A proline flanked by lysines on both sides is the most distinctive residue of this site: rigid and greasy, it sits in a loop surrounded by charge. The target is the toxin YoeB from Candidatus Collierbacteria, and the binder is a nanobody. No protein described here was ever made or tested; the structures and the effects on binding are all computed.

Target sequence: MFTILPIDPEVIDQAKKHNLSKKFQKCCDLIVTNIVHPSLNVELMKPKQLEIYSFRIDRKYRALFLYQDNKQAIEIVAITVHYH
Starting binder sequence: EVQLVESGGGLVQPGGSLRLSCAASGVNIRRNILGWFRQAPGKGREFVATHSGYRFNDRTNYADSVKGRFTISRDNAGNSVYLQMNSLRAEDTAVYYCLFFDFRTVSDDNRFAYWGQGTQVTVSS

Computed backbone of the complex, before any changes:
Amino acid sequence: MFTILPIDPEVIDQAKKHNLSKKFQKCCDLIVTNIVHPSLNVELMKPKQLEIYSFRIDRKYRALFLYQDNKQAIEIVAITVHYH
Amino acid sequence: EVQLVESGGGLVQPGGSLRLSCAASGVNIRRNILGWFRQAPGKGREFVATHSGYRFNDRTNYADSVKGRFTISRDNAGNSVYLQMNSLRAEDTAVYYCLFFDFRTVSDDNRFAYWGQGTQVTVSS
């Protein structure tokens, strides 16, 4: 089980701008209880050594996050376009 | 246009020190992950250090080969990232590249990283 650190207002604004607020909240609820859920499609971004991860919001958008507190928490840092 | 310009490389004796700088323009480094990679002749680009002090953690990571000798830091006001290299060894000889990971920009190739042109570090007697 993970704690999500307080979300940067800029991330909330990004979700709102793209009409993703409901989907984003649903992903946040899911990631807290089951980060390996297939619908999240968690990926380690390249370069791998930066340890930046993403989860899928829908077919177009992903959220970028960092693990924190010895992988007991996550910090969501951005919403971005996914295109593969 | 995003540009990263490395400087501070040069020729140094074993045991010596250098401080590399990477000046960023066309982008604000405040909300990004920054790093240093290096490439020795005939080898691939290898990880050196990262700085990821976003909102809650001032976190740094180092390759095992440089831990205790190298220190990454950033100056948000000066839009720059630094690598302090102490106790240099011959195996540290490489071109050093700074890396800027931009959370707010996504390329068509799913690329978030920008690289500098590199600065040569040569550790030799």
């Amino acid at each position: 089980m993970f704690t999500i650190l307080p979300i940067d207002p800029e991330v909330i604004d990004q979700a709102k701008k793209h009409n993703l607020s409901k989907k984003f909240q649903k992903c946040c609820d899911l990631i807290v209880t089951n980060i390996v859920h297939p619908s999240l499609n968690v990926e380690l971004m390249k370069p791998k050594q930066l340890e930046i991860y993403s989860f899928r919001i829908d077919r177009k958008y992903r959220a970028l996050f960092l693990y924190q507190d010895n992988k007991q928490a996550i910090e969501i840092v951005a919403i971005t376009v996914h295109y593969h | 246009e995003v540009q990263l310009v490395e400087s501070g490389g040069g020729l140094v004796q074993p045991g010596g020190s250098l401080r590399l700088s990477c000046a960023a323009s066309g982008v604000n480094i405040r909300r990004n992950i920054l790093g240093w990679f290096r490439q020795a002749p005939g080898k691939g680009r290898e990880f050196v250090a990262t700085h990821s002090g976003y909102r809650f953690n001032d976190r740094t990571n180092y390759a095992d080969s440089v831990k205790g000798r190298f220190t990454i830091s950033r100056d948000n006001a000066g839009n720059s990232v630094y690598l302090q290299m102490n106790s240099l060894r011959a195996e540290d000889t490489a071109v050093y590249y700074c890396l800027f990971f931009d959370f707010r920009t996504v390329s068509d190739d799913n690329r978030f990283a920008y690289w500098g042109q590199g600065t040569q570090v040569t550790v030799s007697s």

Residues are numbered sequentially along each chain, so the binder's numbers do not follow an antibody scheme. The proline is the target's Pro47. In the starting model, the binder's Phe37, Leu99 and Phe101 rest against it, and the last two also reach the target's Leu50. A second patch lies around the target's Asp8, Glu10 and Glu75, where the binder's Arg31 and Arg104 form salt bridges and its Tyr54, Arg55 and Phe56 crowd in. Between the patches runs a greasy strand surface that includes the target's Ile52, Leu64, Leu66 and Val77. Beyond it, the far end of the binder's CDR3 touches the target's Thr80, Val81 and Tyr83. Each round below tested one or more edits on the best design so far, called the reference.

The first round tried Asn110Gln, late in CDR3. The short version for Asn110Gln: likely no change, so the starting design remained the reference. Asn110 had rested against the target's Tyr83, and the longer glutamine made no steady contact. Binder residue Asn57 also lost its packing against the target's Gln68. The contact with Tyr83 probably contributed little, since losing it cost nothing visible.

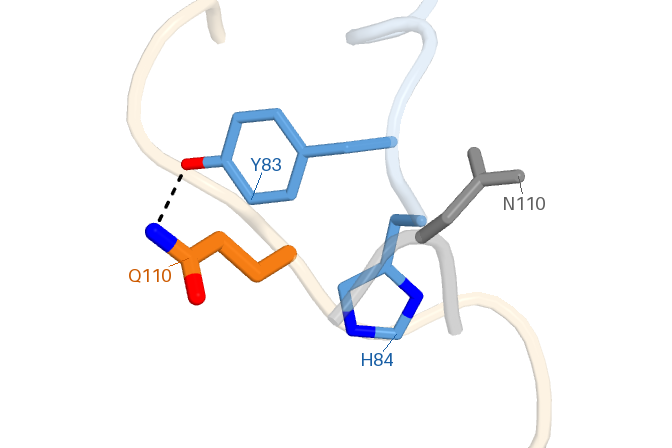
Close-up of Asn110Gln near the target's Tyr83 and His84, with the old side chain in gray, the new one in orange and the target's residues in blue; the old binder is laid onto the new pose. Only one of the repeated predictions is pictured each time, with dashes for its possible hydrogen bonds; the description keeps to bonds found in a majority of the models.

The next round tried Val106Ile, also in CDR3. Incorporating Val106Ile was predicted not to alter affinity, and the reference stood. Valine had touched the target's Thr80 and Val81; isoleucine kept only Thr80, and Asn57 again lost its packing against Gln68. The two side chains are similarly greasy and differ little in size, which may be why the swap was neutral.

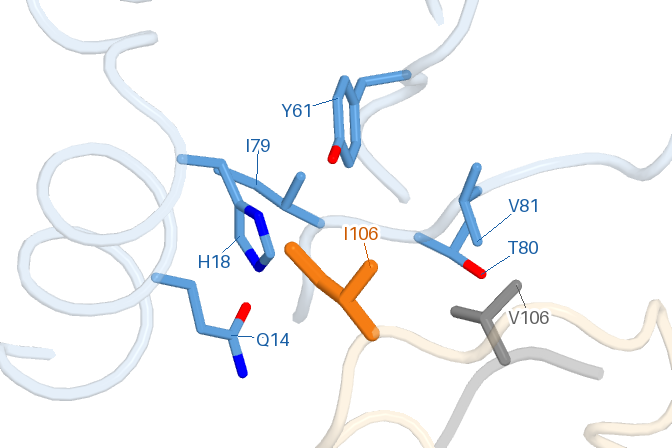
Close-up of Val106Ile, with the target's Gln14, His18, Tyr61, Ile79, Thr80 and Val81, the old binder laid onto the new pose.

Three edits came together next: Arg59His in CDR2, with Ser107Ile and Asn110Gly in CDR3. The Arg59His, Ser107Ile, Asn110Gly variant — no gain, no loss, by prediction, and the reference was unchanged. Arg59 gave up its salt bridge with the target's Glu51, and histidine put no steady contact in its place. Ile107, where serine had touched nothing, settled against the target's His18, Tyr61, Ile79 and Thr80. Gly110 only grazed Tyr83, and Asn57 lost its packing against Gln68. The new greasy contact may have offset the lost charge pair, but the trio cannot show this.

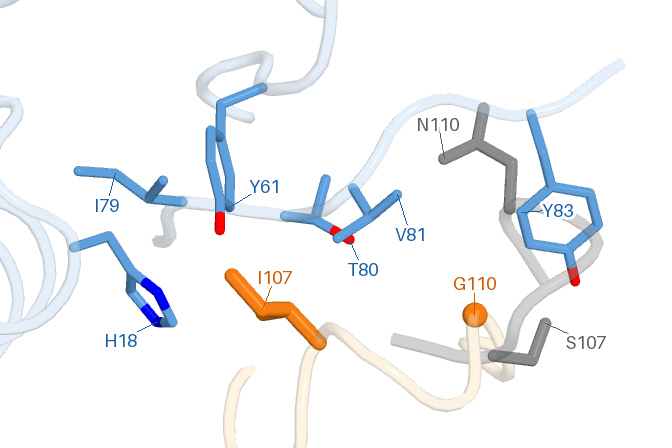
Close-up of Ser107Ile and Asn110Gly, with the target's His18, Tyr61, Ile79, Thr80, Val81 and Tyr83, the old binder laid onto the new pose.

Asn57Thr, in CDR2, was tested alone. The short version for Asn57Thr: likely better binding, and it became the new reference. Asparagine had hydrogen-bonded to the target's Gln68 and packed against it. Threonine kept a hydrogen bond to Gln68, added one to Glu75, and lay against Leu66, while its backbone also hydrogen-bonded to Glu75. A side chain with both a methyl and a hydroxyl plausibly suits a spot where a leucine sits beside polar neighbors.

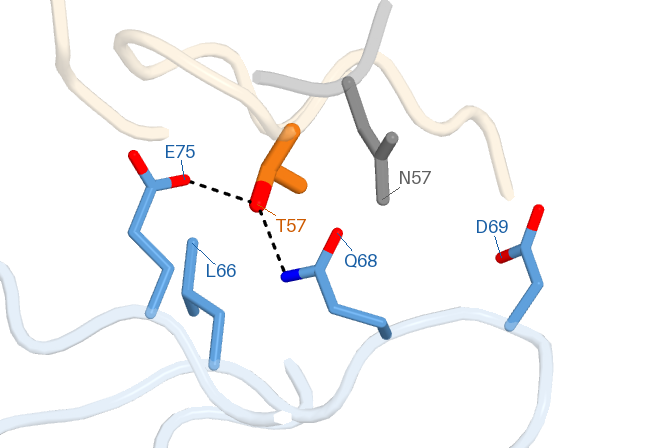
Close-up of Asn57Thr, with the target's Leu66, Gln68, Asp69 and Glu75.

With Thr57 in place, Arg111Glu reversed a charge near the end of CDR3. Incorporating Arg111Glu was predicted not to alter affinity, so the reference stayed put. Neither arginine nor glutamate made a steady contact with the target. A side chain that touches nothing is likely to matter little, even when its charge flips.

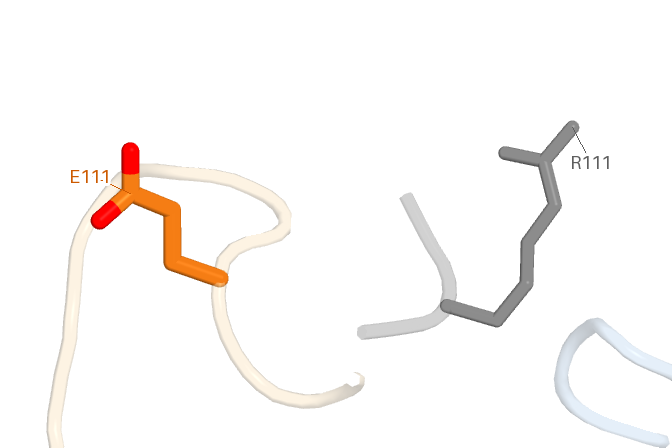
Close-up of Arg111Glu, the old binder laid onto the new pose; no target residue is close enough to be drawn.

Another trio followed: Thr50Ile and Tyr54Glu in CDR2, and Phe101Ile in CDR3. The Thr50Ile, Tyr54Glu, Phe101Ile variant — drop; it was predicted to bind the target worse, and the reference was kept. Ile50 still met the target's Leu50, and Ile101 still met Leu50 and Ile52. Tyr54 had hydrogen-bonded to Asp8 and to the backbone of Val77, and had packed against Asp8, Glu75 and Val77; Glu54 held none of this. Around it, Arg31 switched its salt bridge from Asp8 to Glu10, and Arg55 gained salt bridges with both acids but lost its backbone hydrogen bond to Glu75. Binder residue Ile33 also let go of Leu50. A negative charge beside the target's acids is a likely culprit, though the edits were not separated.

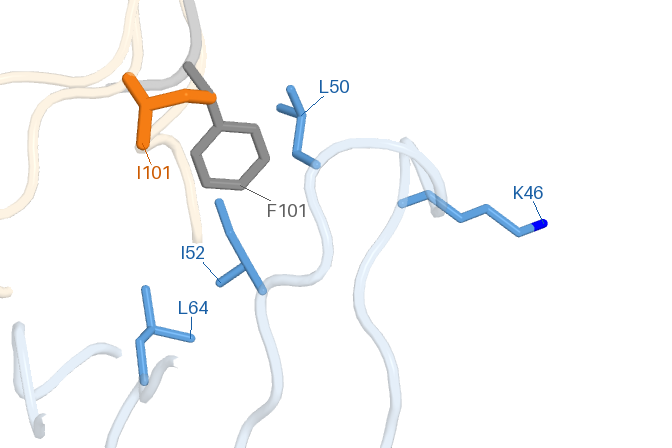
Close-up of Phe101Ile, with the target's Lys46, Leu50, Ile52 and Leu64.

Arg59His returned, now with Asp108Asn and Arg111Gln in CDR3. The short version for Arg59His, Asp108Asn and Arg111Gln: likely no change, and the reference held. Arg59 had bridged to Glu51 and hydrogen-bonded to the backbone of the target's Tyr67. His59 instead hydrogen-bonded to Glu51 and Asp69. Positions 108 and 111 made no steady contact before or after. Histidine is polar enough to keep company with these acids, which may explain the even result.

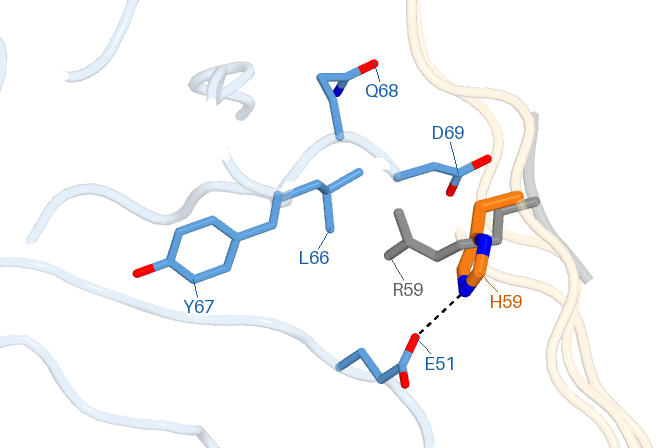
Close-up of Arg59His, with the target's Glu51, Leu66, Tyr67, Gln68 and Asp69.

Phe56Tyr in CDR2 was paired with Asp109Glu in CDR3. Incorporating Phe56Tyr and Asp109Glu was predicted not to alter affinity, and the reference remained. Tyr56 kept everything Phe56 had: packing against the target's Leu5, Pro6 and Glu75, and a backbone hydrogen bond to Glu75. Position 109 touched nothing steadily with either acid, while Tyr54 lost its hydrogen bond to the backbone of Val77. Tyrosine preserves the aromatic ring, which is probably what counts here.

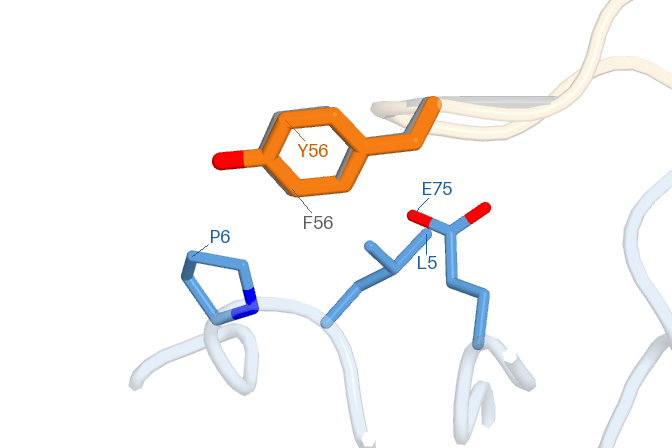
Close-up of Phe56Tyr, with the target's Leu5, Pro6 and Glu75.

The same position changed again in Phe56Pro, joined by Ser107Arg and Arg111Lys in CDR3. The Phe56Pro, Ser107Arg, Arg111Lys variant — drop; it was predicted to bind the target far worse, and the reference was retained. Pro56 lost the contacts with Leu5, Pro6 and Glu75, including the backbone hydrogen bond. Nearby, Tyr54 lost its hydrogen bond to the backbone of Val77, and Arg55 lost both its packing against Asp8 and its backbone hydrogen bond to Glu75. Arg107 merely brushed Thr80 and Val81, and Lys111 touched nothing. The missing aromatic ring is the likeliest cause, although three edits moved together.

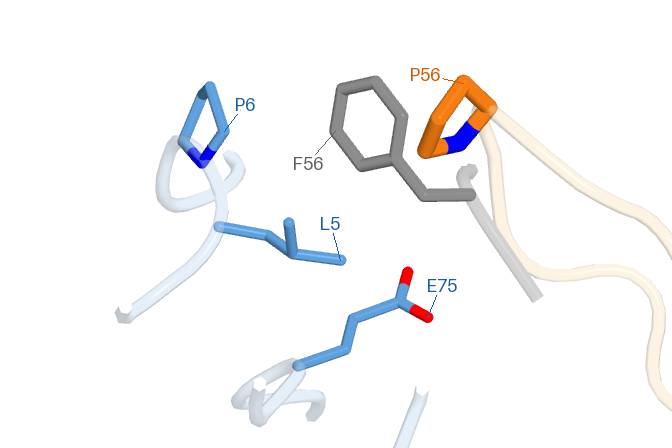
Close-up of Phe56Pro, with the target's Leu5, Pro6 and Glu75.

Ser107Gly then stripped a CDR3 position of its side chain. The short version for Ser107Gly: likely no change, with the reference as before. Neither serine nor glycine made a steady contact with the target, so there was probably little to lose.

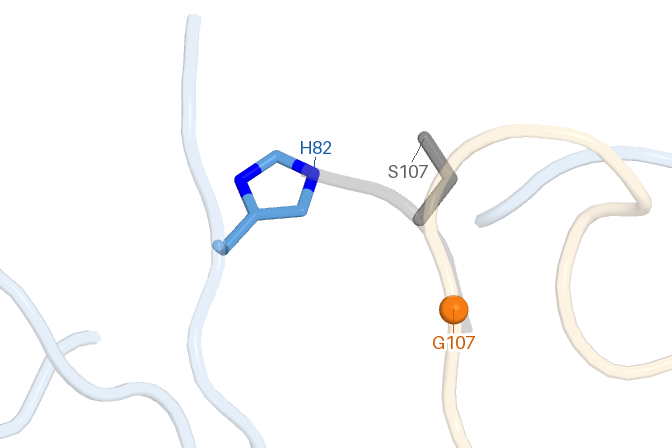
Close-up of Ser107Gly, with the target's His82.

Ser52Thr in CDR2 was tested with Phe103Thr in CDR3. Incorporating Ser52Thr and Phe103Thr was predicted to boost affinity, and the pair joined Thr57 in the new reference. Ser52 had skimmed the target's Leu50; Thr52 skimmed Leu66 instead. Phe103 had rested on Val77, and the smaller Thr103 reached both Leu64 and Val77. Tyr54 gained Leu66 but gave up its hydrogen bonds to Asp8 and the backbone of Val77, along with its contact with Glu75. The contacts, lost and gained, do not clearly explain the improvement, nor can it be assigned to either edit.

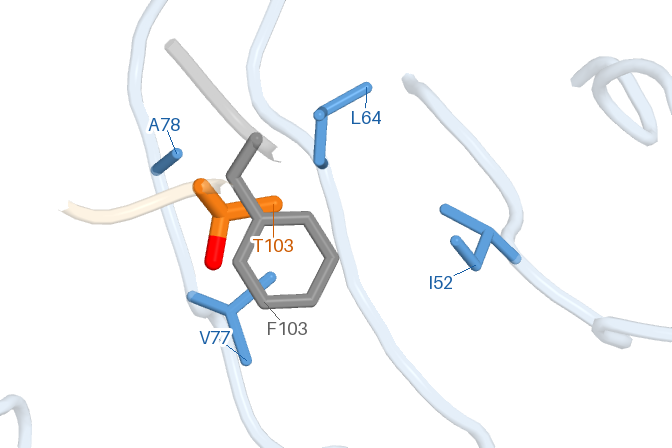
Close-up of Phe103Thr, with the target's Ile52, Leu64, Val77 and Ala78.

Two greasy swaps came next, Ile33Val in CDR1 and Tyr54Leu in CDR2. The Ile33Val, Tyr54Leu variant — no gain, no loss, by prediction, and the reference carried on. Val33 kept Ile33's contacts with Leu50 and Ile52. Leu54 held Leu66 and Val77, as Tyr54 had, and added Glu75, while Thr57 drew away from Leu66. Greasy side chains that cover the same greasy neighbors may be roughly interchangeable here.

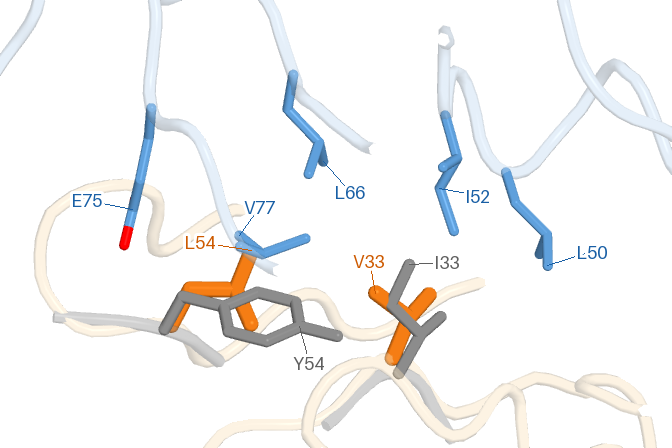
Close-up of Tyr54Leu and Ile33Val, with the target's Leu50, Ile52, Leu66, Glu75 and Val77.

Tyr54Lys in CDR2 was combined with Phe101Trp and Arg104Leu in CDR3. The short version for Tyr54Lys, Phe101Trp and Arg104Leu: likely worse binding, so none was kept. Lys54 still lay against Leu66 and Val77. Trp101 held Leu50 and Ile52 and spread onto Met45, Lys46 and Pro47. Arg104, however, had formed a salt bridge with Glu10, and Leu104 offered only a backbone hydrogen bond to the target's Gln14. The lost charge pair may have outweighed the wider contact of tryptophan, but the trio leaves this open.

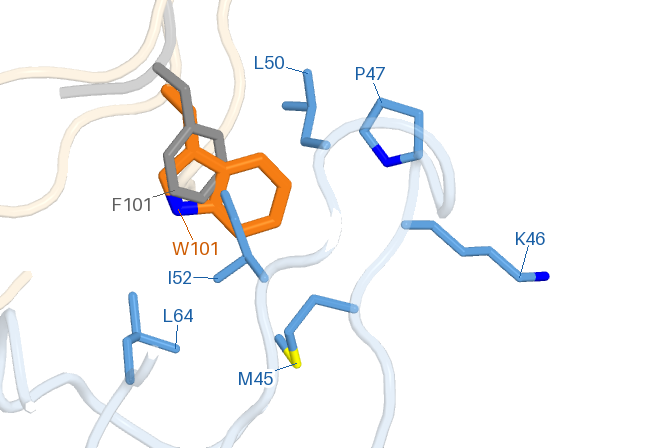
Close-up of Phe101Trp, with the target's Met45, Lys46, Pro47, Leu50, Ile52 and Leu64.

Tyr54Lys appeared again, with Phe56Ile in CDR2 and Asn110Tyr in CDR3. Incorporating Tyr54Lys, Phe56Ile and Asn110Tyr was predicted to reduce affinity by a large margin, and the reference was untouched. Lys54 gained a salt bridge with Asp8 and a hydrogen bond to the backbone of Val77, keeping Val77 but losing Leu66. Ile56 met Pro6 and Ile7, yet lost Leu5, Glu75 and the backbone hydrogen bond to Glu75. Arg55 lost Asp8 and its own backbone hydrogen bond to Glu75, and Ile33 lost Leu50. Tyr110 gave up even the glancing touch on Tyr83. New contacts from Leu99 to Pro47, Phe101 to Met45 and Val106 to His82 did not rescue the design. As with proline, isoleucine lacks the aromatic ring of Phe56, a plausible though unisolated cause.

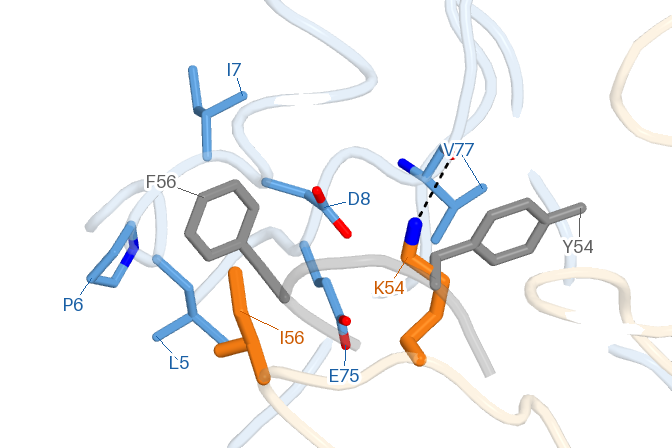
Close-up of Phe56Ile and Tyr54Lys, with the target's Leu5, Pro6, Ile7, Asp8, Glu75 and Val77, the old binder laid onto the new pose.

Ile33Pro in CDR1 was joined by Val106Leu and Asp109Ile in CDR3. The Ile33Pro, Val106Leu, Asp109Ile variant — keeper; it was predicted to bind the target better, and all three edits entered the reference. The modelled binder shifted on the target. Pro33 kept Leu50 but not Ile52. Leu106, where valine had made no steady contact, now met His18, Tyr61 and Val81, with a backbone-to-backbone hydrogen bond to Ile79. Ile109, where aspartate had touched nothing, reached Met45, Arg62, Val81 and His82 and paired backbone to backbone with Val81. Asn61 gained a hydrogen bond to the backbone of Gln49. Phe112 traded Thr80 for Lys46, Leu99 lost Leu50, and Phe101 lost Ile52. Larger greasy side chains probably suit this partly greasy strand, but the gain belongs to the trio.

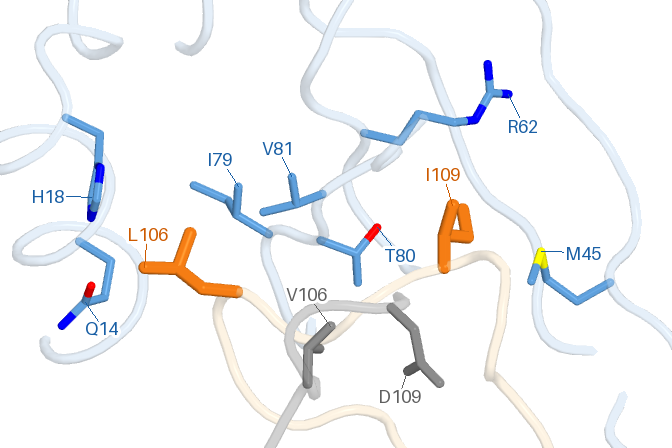
Close-up of Val106Leu and Asp109Ile, with the target's Gln14, His18, Met45, Arg62, Ile79, Thr80 and Val81, the old binder laid onto the new pose.

From this new reference, Asp102Arg and Asp108Ser changed two CDR3 acids. The short version for Asp102Arg and Asp108Ser: likely no change, and the reference stood. Position 102 touched nothing in either form, and Ser108 only grazed Tyr83, where Asp108 had packed against it. Pro33 regained Ile52, and Thr50 packed against Gln49 and hydrogen-bonded to its backbone. Against that, Tyr54 lost Leu66, Phe101 lost Pro47 and Phe112 lost Lys46. These small gains and losses may simply have balanced.

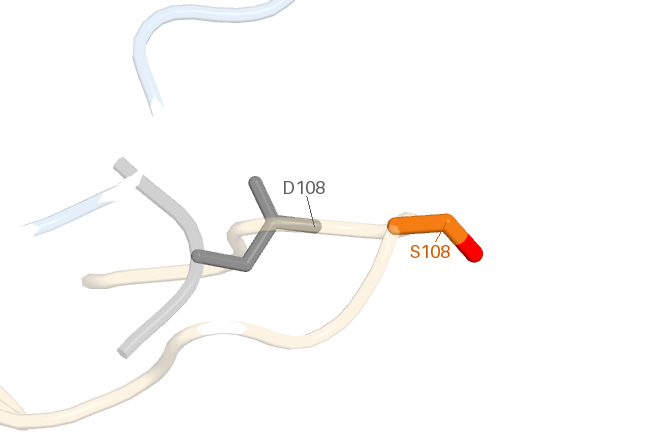
Close-up of Asp108Ser, the old binder laid onto the new pose; no target residue is close enough to be drawn.

Phe101Met was tested alone in CDR3. Incorporating Phe101Met was predicted not to alter affinity, and the reference was not replaced. Methionine kept the contacts with Pro47 and Leu50. Leu99 gained Pro47 and Arg104 gained salt bridges with Asp8 and Glu10, while Phe112 lost Lys46. A long, greasy side chain seems able to stand in for the ring here.

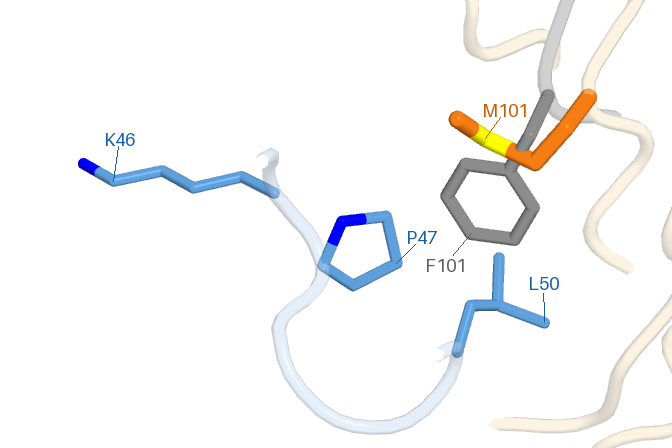
Close-up of Phe101Met, with the target's Lys46, Pro47 and Leu50.

The best design overall is therefore the one carrying Asn57Thr, Ser52Thr, Phe103Thr, Ile33Pro, Val106Leu and Asp109Ile. It is predicted to bind far better than the starting design.

Final binder sequence: EVQLVESGGGLVQPGGSLRLSCAASGVNIRRNPLGWFRQAPGKGREFVATHTGYRFTDRTNYADSVKGRFTISRDNAGNSVYLQMNSLRAEDTAVYYCLFFDTRTLSDINRFAYWGQGTQVTVSS

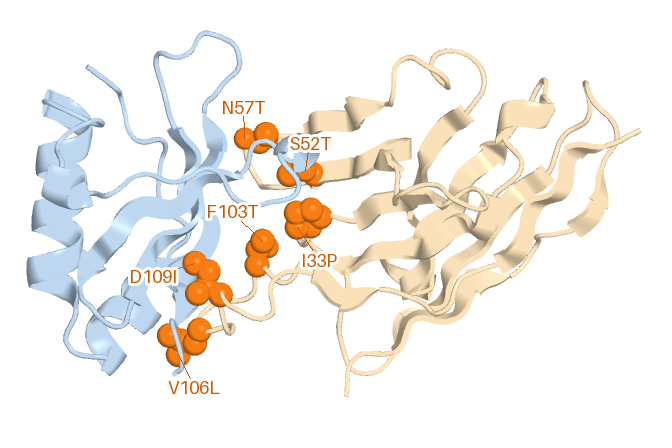
The whole final complex, target in pale blue and binder in pale orange, with the side chains that differ from the start shown as orange spheres.

What the predictions favor is a binder that meets each part of this target with its own chemistry. Beside the target's Leu5, Pro6 and Glu75, position 56 should stay aromatic: phenylalanine and tyrosine fared alike, while proline and isoleucine each appeared in a much weaker set. At position 57, threonine has the clearest support, because it was tested alone beside Leu66, Gln68 and Glu75. Position 54 accepts tyrosine or leucine over Leu66 and Val77. Glutamate and lysine there appeared only in weaker combinations, so both are best avoided, with some doubt about their share of the blame.

Near Pro47 and Leu50, position 101 wants a greasy side chain. Phenylalanine and methionine were equivalent, whereas isoleucine and tryptophan came only in weaker sets whose cause was not isolated. Position 33 tolerates isoleucine or valine, and proline belongs to the best design. Along the target's strand from Ile79 to Val81 and the neighboring His82, leucine at 106 and isoleucine at 109 are favored as a set with Pro33. Threonine at 52 and 103 is likewise supported only as a pair.

Arginines at 31 and 104 suit the acidic patch of Asp8 and Glu10, and replacing Arg104 with leucine coincided with a loss. At 59, arginine and histidine both sit acceptably near Glu51. Positions 102, 108, 110 and 111 offer little leverage in the changes tried, so effort is better spent elsewhere. Above all, the predictions warn against removing the aromatic ring at 56, placing negative charge beside the target's acids, and assuming that more contacts must mean stronger binding.